# A nanobody against a helical face of shikimate kinase

The surface covered by this nanobody is a helical patch on shikimate kinase from Clostridia bacterium BRH_c25, where valine, alanine and tyrosine side chains lie among polar and charged neighbors. Nothing here was measured; every structure and every effect on binding is a computed prediction.

Target sequence: MDNSSKNIVLIGMPGCGKTTIGRLLAEKLGRKFIDIDSLIEMKAGCTISELFRQGEEHFRNMETEAVFALEREAASVIAAGGGIVKRAANLESLKKNGIIVFIDRSVKDITGDIDASTRPLLVKGTDRLVQLYAERYDLYRKYSDFAIKNEGKIMEAVENISNILIQGQLGGDSN

Starting nanobody: DVQLQASGGGSVQAGGSLRLSCVASQNVSLSLAAGWYRQVPGSQRERVALIVQDYILYAGSVEGRFTISRDNAKNSIYLQMNNLKPEDSAVYYCRAFARGSYWGQGTQVTVSS

Computed backbone of the complex, before any changes:
């Protein structure tokens, strides 16, 4: 059981801290950091917003293609977009060579950051974000191997994820 | 088995109150997210109130008049409806979000002028 070669894939709601935690975790482990949304934008030559104007299904197809392109990736920290769980095939592919970690941040904390924002359009989206939280939380739990709470102490979350890897290595096939 | 059991509907005069209840079976959790929706014939169901963890969201048309609450020990949610208006007449449904989406049987609320 060699978890040291597996990717660590972070999933969760928008605003849960995937990118921040992912970059710090990758730095701590000496591993590459990959943001799937950034990869999609690079391959498409345009922003996620522009891709959504062509239709959500078009974006989801590109998201799935990016996921499949990562099947040979190893020992990386990967941040996935909030909607990655809408297609089971994405998670099935990511699990082949990865440990899926759900970054569980409360809806109150996520909406609280939006309320403090000076970006009025994000504040108007709070109702939608709460609705998405209700619809998606169970999917994040379903598809994840582990859940780690983000209660605002980012380095605690990073340490907890790092400890999952260590415990997996110590729990190897000797039993 | 019925997974969600809604009750408490009925007829009331405008300005009156009703309290809706929804009890979930033990295999359906309301502790993460649950809500009340309503439907007038010929329309889609509309969200009336939603509770997600400790966050509560109301439709603008009912804010200040309706209160959602949850009792995790009884695996139940409630909707206290005060100052009812004829526009509140509808079939009310409860919804759970555990392992997909579960809907209760509707309960009719009729508010007369």
């Amino acid at each position: 059981m060699d978890n040291s070669s597996k990717n660590i894939v972070l999933i969760g709601m928008p605003g849960c801290g995937k990118t921040t935690i992912g970059r710090l975790l990758a730095e701590k482990l000496g591993r590459k950091f990959i943001d799937i949304d950034s990869l999609i934008e690079m391959k498409a030559g345009c922003t996620i917003s522009e891709l959504f104007r062509q239709g959500e299904e078009h974006f989801r197809n590109m998201e799935t293609e990016a996921v499949f392109a990562l099947e040979r990736e190893a020992a990386s920290v990967i941040a996935a977009g909030g909607g990655i769980v809408k297609r089971a095939a994405n998670l099935e592919s990511l699990k082949k060579n990865g440990i899926i970690v759900f970054i569980d941040r409360s809806v109150k904390d996520i909406t609280g950051d939006i309320d403090a924002s000076t970006r009025p359009l994000l504040v108007k989206g709070t109702d939608r974000l709460v609705q998405l939280y209700a619809e998606r939380y169970d999917l994040y739990r379903k598809y994840s191997d582990f859940a780690i709470k983000n209660e605002g102490k980012i380095m605690e979350a990073v340490e907890n994820i790092s400890n999952i890897l260590i415990q997996g290595q110590l729990g190897g096939d000797s039993n | 088995d019925v997974q969600l059991q809604a009750s408490g509907g009925g007829s009331v005069q405008a300005g009156g109150s009703l309290r809706l209840s929804c009890v979930a079976s033990q295999n359906v959790s309301l502790s993460l997210a649950a809500g009340w929706y309503r439907q007038v014939p010929g329309s889609q169901r509309e969200r009336v109130a939603l509770i997600v963890q400790d966050y509560i969201l109301y439709a603008g048309s009912v804010e200040g008049r309706f209160t959602i609450s949850r009792d995790n020990a009884k695996n139940s949610i409630y909707l206290q409806m005060n100052n009812l208006k004829p526009e509140d007449s509808a079939v009310y449904y409860c919804r759970a979000f555990a392992r997909g989406s579960y809907w209760g049987q509707g309960t009719q609320v009729t508010v007369s002028s």

Residues are numbered sequentially along each chain, not by an antibody scheme. Those mentioned from 106 upward are the target's, and the rest are the binder's.

At the start, CDR2 supplied much of the interface. Val52, Tyr55 and Leu57 gathered around target Val130, while Gln53 hydrogen-bonded to target Tyr133 and the backbone of Val107. CDR1 met target Ala134 and Tyr137, CDR3 reached Ala134, Glu135 and Asp138, and framework Arg47 hydrogen-bonded to target Gln131.

## V52L

Taken alone, the V52L mutant was predicted to bind about as tightly as the starting design. In CDR2, Val52 had nestled among target Val107, Val130, Tyr133 and Ala134; the longer leucine kept only Val107 and Tyr133. The binder shifted, trading the Arg47 hydrogen bond to target Gln131 for one from framework Tyr37 to target Asp127. Gains and losses may have balanced, and the starting design remained the current lead.

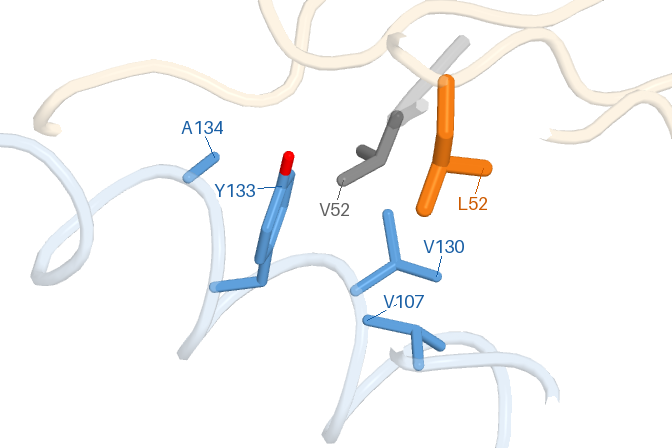
V52L with target Val107, Val130, Tyr133 and Ala134, the old side chain in gray, the new one in orange and the target residues in blue. Here and below, any dashes link polar atoms that lie close in one sampled model; the discussion ignores those that don't recur across predictions.

## Y55L and R95S

Modeling suggested that, with Y55L and R95S, the binder lost much of its affinity. Tyr55 in CDR2 had covered target Val107, Thr111 and Val130, whereas Arg95 in CDR3 only grazed Gln131. The mutant could not be placed reliably, so its contacts are unknown. Losing the broad aromatic ring is a plausible cause, but either swap could have been responsible, and both were dropped.

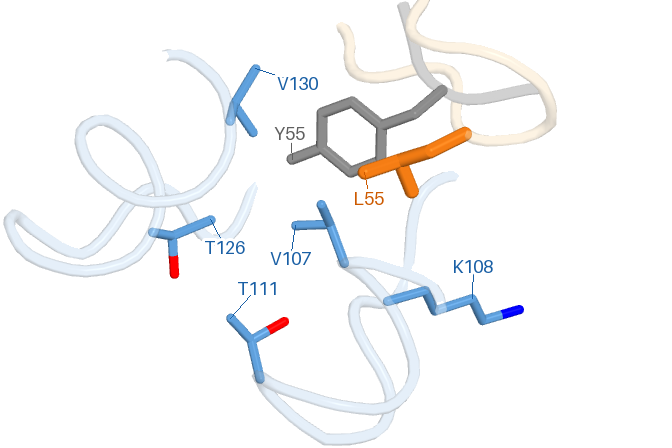
Y55L with target Val107, Lys108, Thr111, Thr126 and Val130.

## L32E

With L32E in place, recognition of the target was expected to deteriorate sharply. Leu32 in CDR1 had rested against target Tyr137, and with glutamate there no dependable binding geometry emerged. A carboxylate is costly to strip of water and probably made a poor partner for the aromatic ring. The swap was discarded.

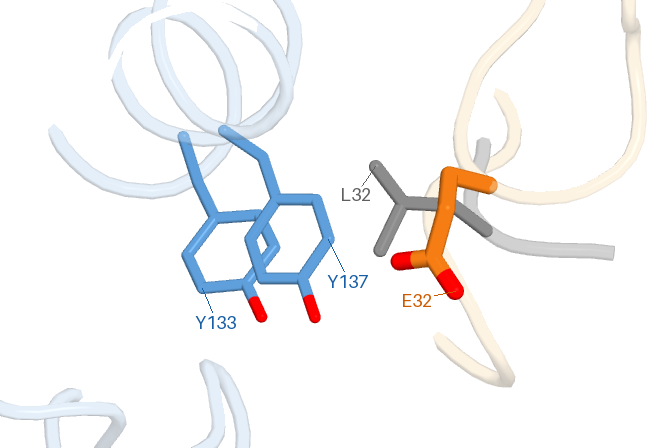
L32E beside target Tyr133 and Tyr137.

## A98D

In terms of predicted binding, A98D was neither a gain nor a loss. Ala98 in CDR3 had only brushed target Asp138, and aspartate put a like charge near it, while Val52 lost its contact with target Val107. The repulsion may have been softened by solvent, though the contacts do not settle this. Alanine stayed.

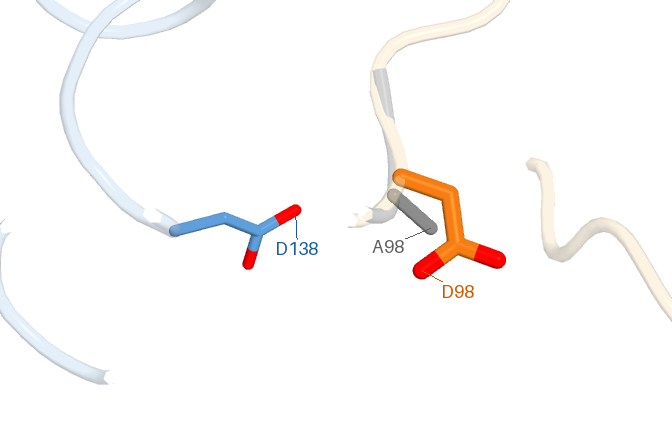
A98D beside target Asp138.

## I56K

As for I56K, computed binding stayed put. Although position 56 lies in CDR2 between residues that touched the target, neither isoleucine nor lysine made a lasting contact. The new charge presumably had nothing to act on, and it was not carried forward.

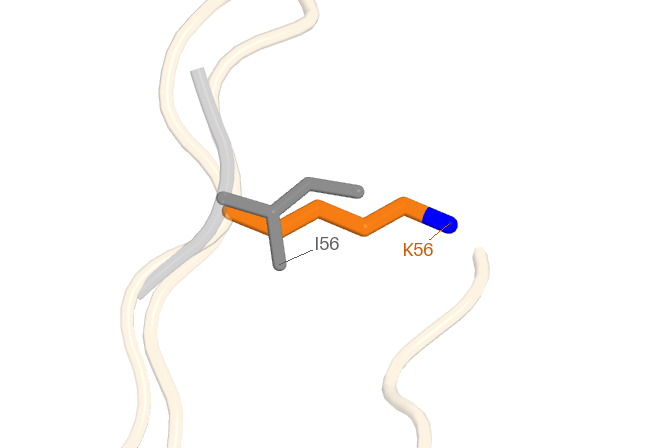
I56K, with no target residue near enough to be drawn.

## L50I

On its own, L50I was predicted to bind about as well as the current lead. Leu50 in CDR2 had lain against target Gln131, while isoleucine merely skimmed Thr126 and Val130 in a shifted pose. Hydrogen bonds from Arg47 to target Gln131 and from Gln53 to the Val107 backbone disappeared. Perhaps in compensation, Tyr37 engaged target Asp127 and Tyr55 reached Lys108. Leucine was retained.

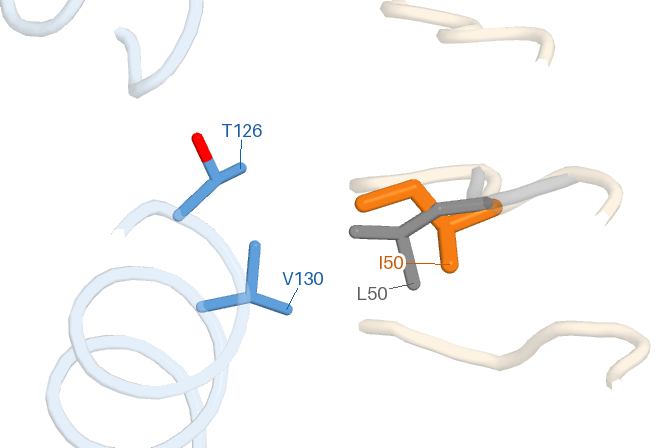
L50I with target Thr126 and Val130, the old binder laid onto the new pose.

## L32I

Modeling suggested that, upon L32I, the binder gained affinity. Isoleucine leaned on target Tyr137 just as leucine had, so the contacts alone do not explain the gain. Branching closer to the backbone may have given CDR1 a better fit to the ring while keeping the contact nonpolar. This mutant became the current lead.

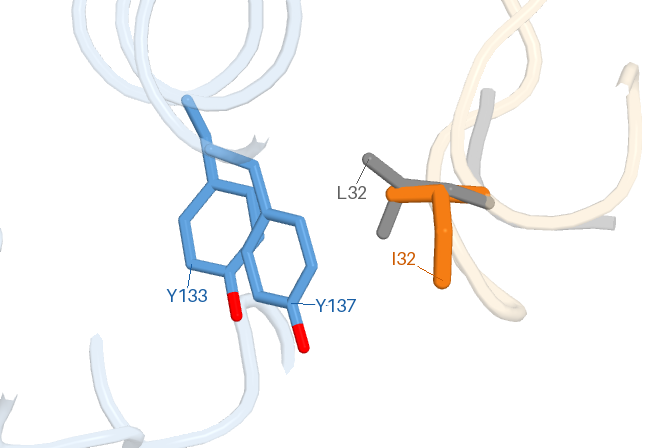
L32I beside target Tyr133 and Tyr137.

## Y55F and R95K

Once Y55F and R95K were made, recognition was expected to deteriorate. Phenylalanine, lacking the tyrosine hydroxyl, left target Val107, Thr111 and Val130 for Lys108. Lys95 grazed target Asp127, where arginine had grazed Gln131 and Glu135. As the binder moved, Ile32 gained target Tyr133 and Ala134 and Tyr37 bonded to Asp127, but Arg47 and Leu50 let go of Gln131. The two swaps cannot be judged separately, and neither was kept.

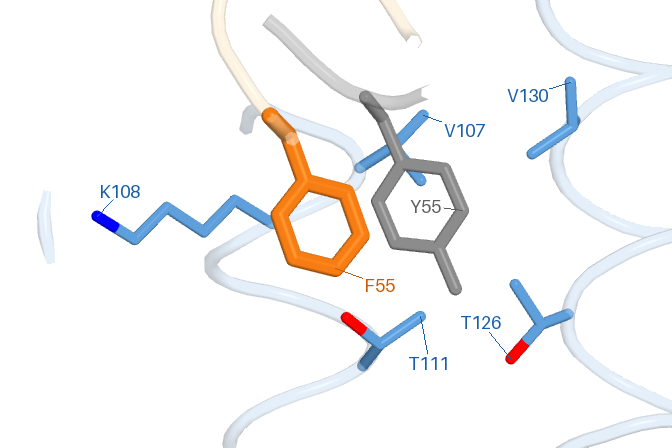
Y55F with target Val107, Lys108, Thr111, Thr126 and Val130.

## I32T and V52F

In terms of modeled binding, I32T with V52F was a long step backward. The smaller, more polar Thr32 touched target Ala134 instead of Tyr137. Phe52 held target Val107 and Val130 but gave up Tyr133 and Ala134. The shifted pose brought a salt bridge from Arg95 to target Asp127, among other contacts there, but these apparently could not repay the lost packing on the target tyrosines. Either swap may have done the damage, and the current lead stood.

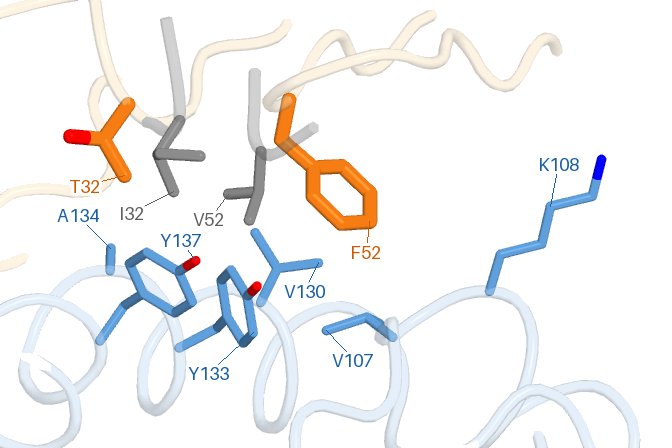
V52F and I32T with target Val107, Lys108, Val130, Tyr133, Ala134 and Tyr137.

## L57N and R95T

Modeling suggested that L57N with R95T cost the binder a great deal of affinity. Leu57 in CDR2 had sat against target Asp127 and Val130, and Arg95 had lightly touched Gln131 and Glu135. The mutant yielded no trustworthy complex. A polar amide would be a poor substitute for leucine beside a valine, but losing the arginine may also have mattered. Both swaps were set aside.

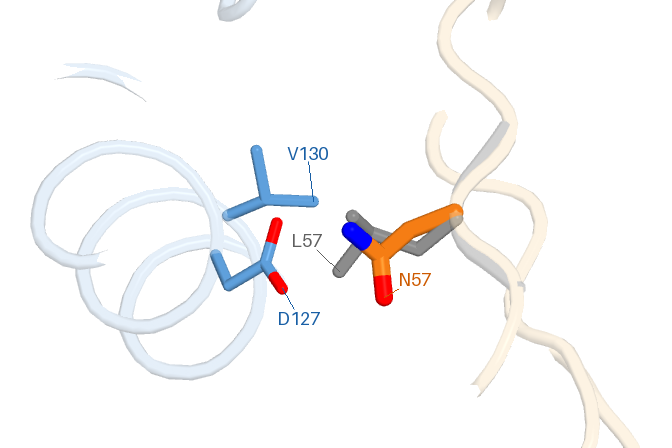
L57N with target Asp127 and Val130, the mutant laid onto the earlier design's pose.

## I32W and R99K

With I32W and R99K, recognition was predicted to deteriorate. Lys99 in CDR3 preserved the backbone hydrogen bond to target Asp138. Trp32 kept target Tyr137 and spread onto Tyr133, while Val52 and Gln53 lost their hold on Tyr133, hydrogen bond included. The bulky indole may have crowded CDR2 away, although it was never tested without R99K. The pair was not adopted.

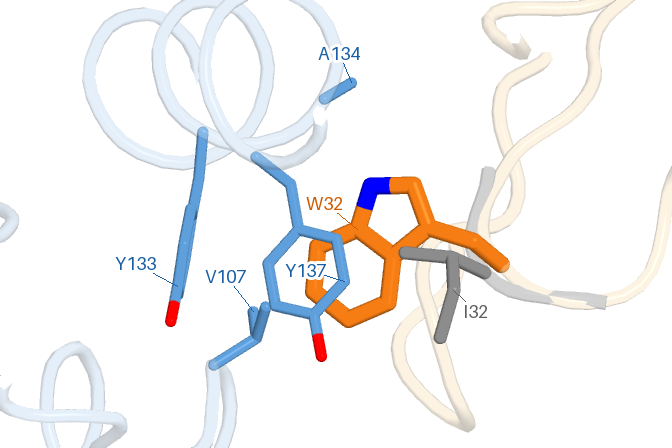
I32W with target Val107, Tyr133, Ala134 and Tyr137.

## Y55W

In terms of predicted binding, Y55W was an improvement over the current lead. Tryptophan kept target Val107 and exchanged Thr111 and Val130 for Lys108. The binder resettled: Ile32 moved from target Tyr137 to Tyr133 and Ala134, Ala33 left Ala134, Tyr37 bonded to Asp127, and Arg47 released Gln131.

Similar rearrangements had accompanied neutral and harmful swaps, so the shift alone seems an unlikely explanation. More probably, the indole was broad enough to span Val107 and the aliphatic stem of Lys108, where phenylalanine had reached only the lysine. Y55W joined L32I in the current lead.

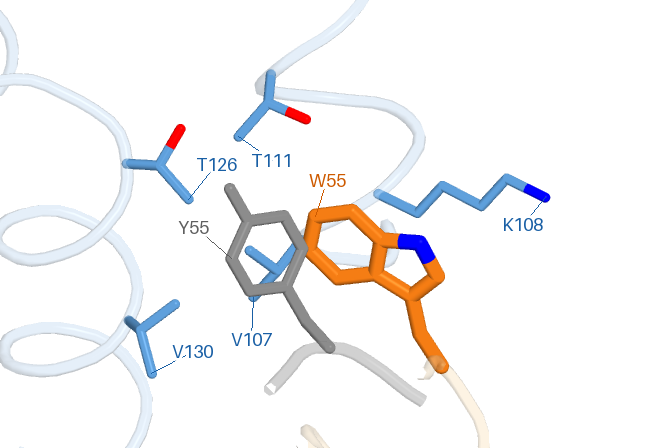
Y55W with target Val107, Lys108, Thr111, Thr126 and Val130.

## L50R

For L50R, computed binding held level. Leu50 now made only glancing contact with target Thr126 and Val130. Arginine hydrogen-bonded to Thr126, formed a salt bridge with Asp127 and lay along Val130. The cost of desolvating and ordering a long charged side chain may have canceled these additions, especially as Tyr37 and Arg95 already engaged that aspartate. The swap was left behind.

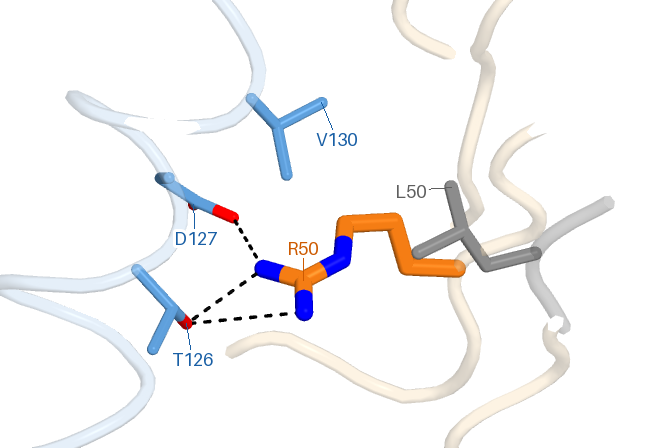
L50R with target Thr126, Asp127 and Val130.

## R95L and A98P

Taken together, R95L and A98P were predicted to give weaker binding than the current lead. Leu95 found no stable partner to replace the arginine's salt bridge with target Asp127. Pro98 rested on target Ala134 and Glu135 but lacked the backbone hydrogen bond that Ala98 had made to Gln131, consistent with proline's rigidity and missing amide hydrogen. Gly100 also lost its backbone bond to Gln131, although Arg99 gained one. Either swap could have unsettled CDR3, and neither went forward.

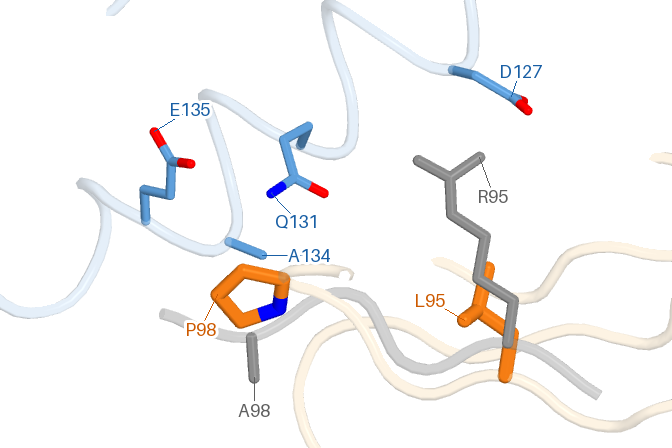
A98P and R95L with target Asp127, Gln131, Ala134 and Glu135.

## R99N and G100S

Modeling suggested that, with R99N and G100S, the binder retained its affinity. Asn99, like arginine, only skirted target Gln131 and Glu135. Ser100 stayed near Gln131 without the backbone hydrogen bond that glycine had made. This stretch of CDR3 seemed fairly tolerant, and the current lead was unchanged.

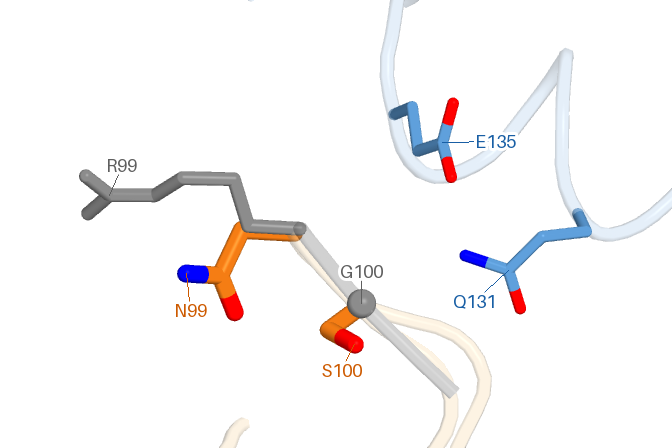
R99N and G100S beside target Gln131 and Glu135.

## F97D

With F97D, recognition was expected to deteriorate severely. Phe97 in CDR3 had stretched across target Asp127, Val130 and Gln131, and aspartate kept only Gln131. The Arg95 salt bridge was lost, as were the backbone bonds from Ala98 and Gly100 to Gln131. New hydrogen bonds from Ala98 to target Glu135 and from Ser101 to Gln131 did not make up the difference. The swap probably both uncovered nonpolar surface and brought a like charge toward Asp127. Phenylalanine stayed.

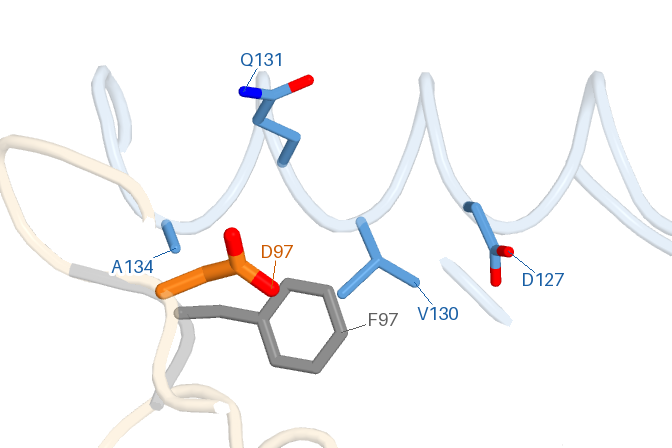
F97D with target Asp127, Val130, Gln131 and Ala134.

## L30M and Q53H

In terms of computed binding, L30M with Q53H improved on the current lead. Position 30 in CDR1 had no persistent target contact as either leucine or methionine. In CDR2, His53 preserved glutamine's hydrogen bond and packing with target Tyr133 and also reached Tyr137. An imidazole can hydrogen-bond while offering a flat face to aromatic neighbors, which could explain the gain, but neither swap was tested alone. Both were kept.

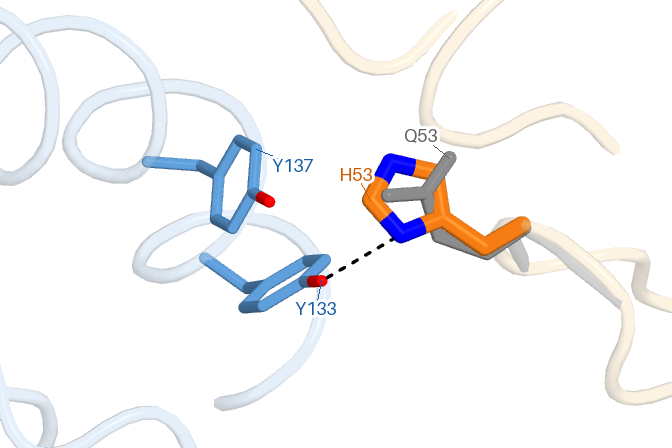
Q53H beside target Tyr133 and Tyr137.

## L30M, L32I, Q53H and Y55W together

The best design overall carried these four swaps. It was predicted to bind far better than the start, and its interface was modeled with confidence.

Final nanobody: DVQLQASGGGSVQAGGSLRLSCVASQNVSMSIAAGWYRQVPGSQRERVALIVHDWILYAGSVEGRFTISRDNAKNSIYLQMNNLKPEDSAVYYCRAFARGSYWGQGTQVTVSS

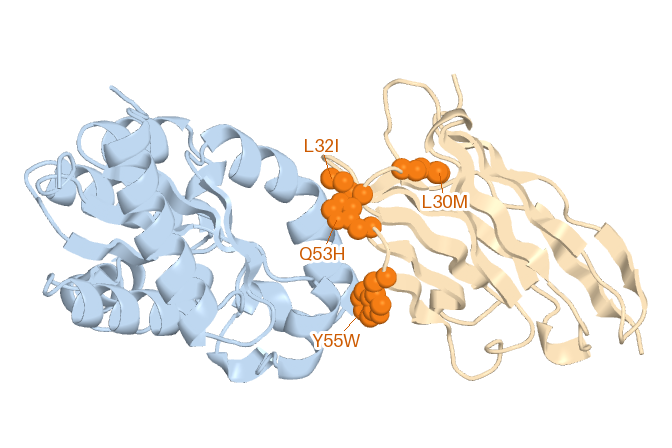
The whole final complex, with the target in pale blue, the binder in pale orange and the side chains that differ from the start as orange spheres.

## What this target wants from a binder

The predictions favor well-fitted nonpolar side chains over target Val107, Val130, Tyr133, Ala134 and Tyr137. That means isoleucine at binder position 32, a modest aliphatic residue such as valine at 52, and a broad tryptophan at 55 reaching target Val107 and Lys108. At 53 they favor a hydrogen-bonding ring against the target tyrosines, with the caveat that histidine arrived together with Met30.

On the polar side, the favored design surrounds target Asp127 with a hydrogen bond from Tyr37 and salt bridges from Arg47 and Arg95. Phe97 covers target Val130 and Gln131, and the CDR3 backbone at 98 and 100 hydrogen-bonds to Gln131.

The predictions argue most clearly against acidic residues at binder positions 32 and 97. Arg95 also looks worth keeping, since every mutant lacking it fared worse, though each carried a second swap. The same doubt applies to avoiding threonine or tryptophan at 32, phenylalanine at 52, smaller side chains at 55, asparagine at 57 and proline at 98. Extra positive charge at 50 or 56 brought no predicted benefit, even where it added a salt bridge.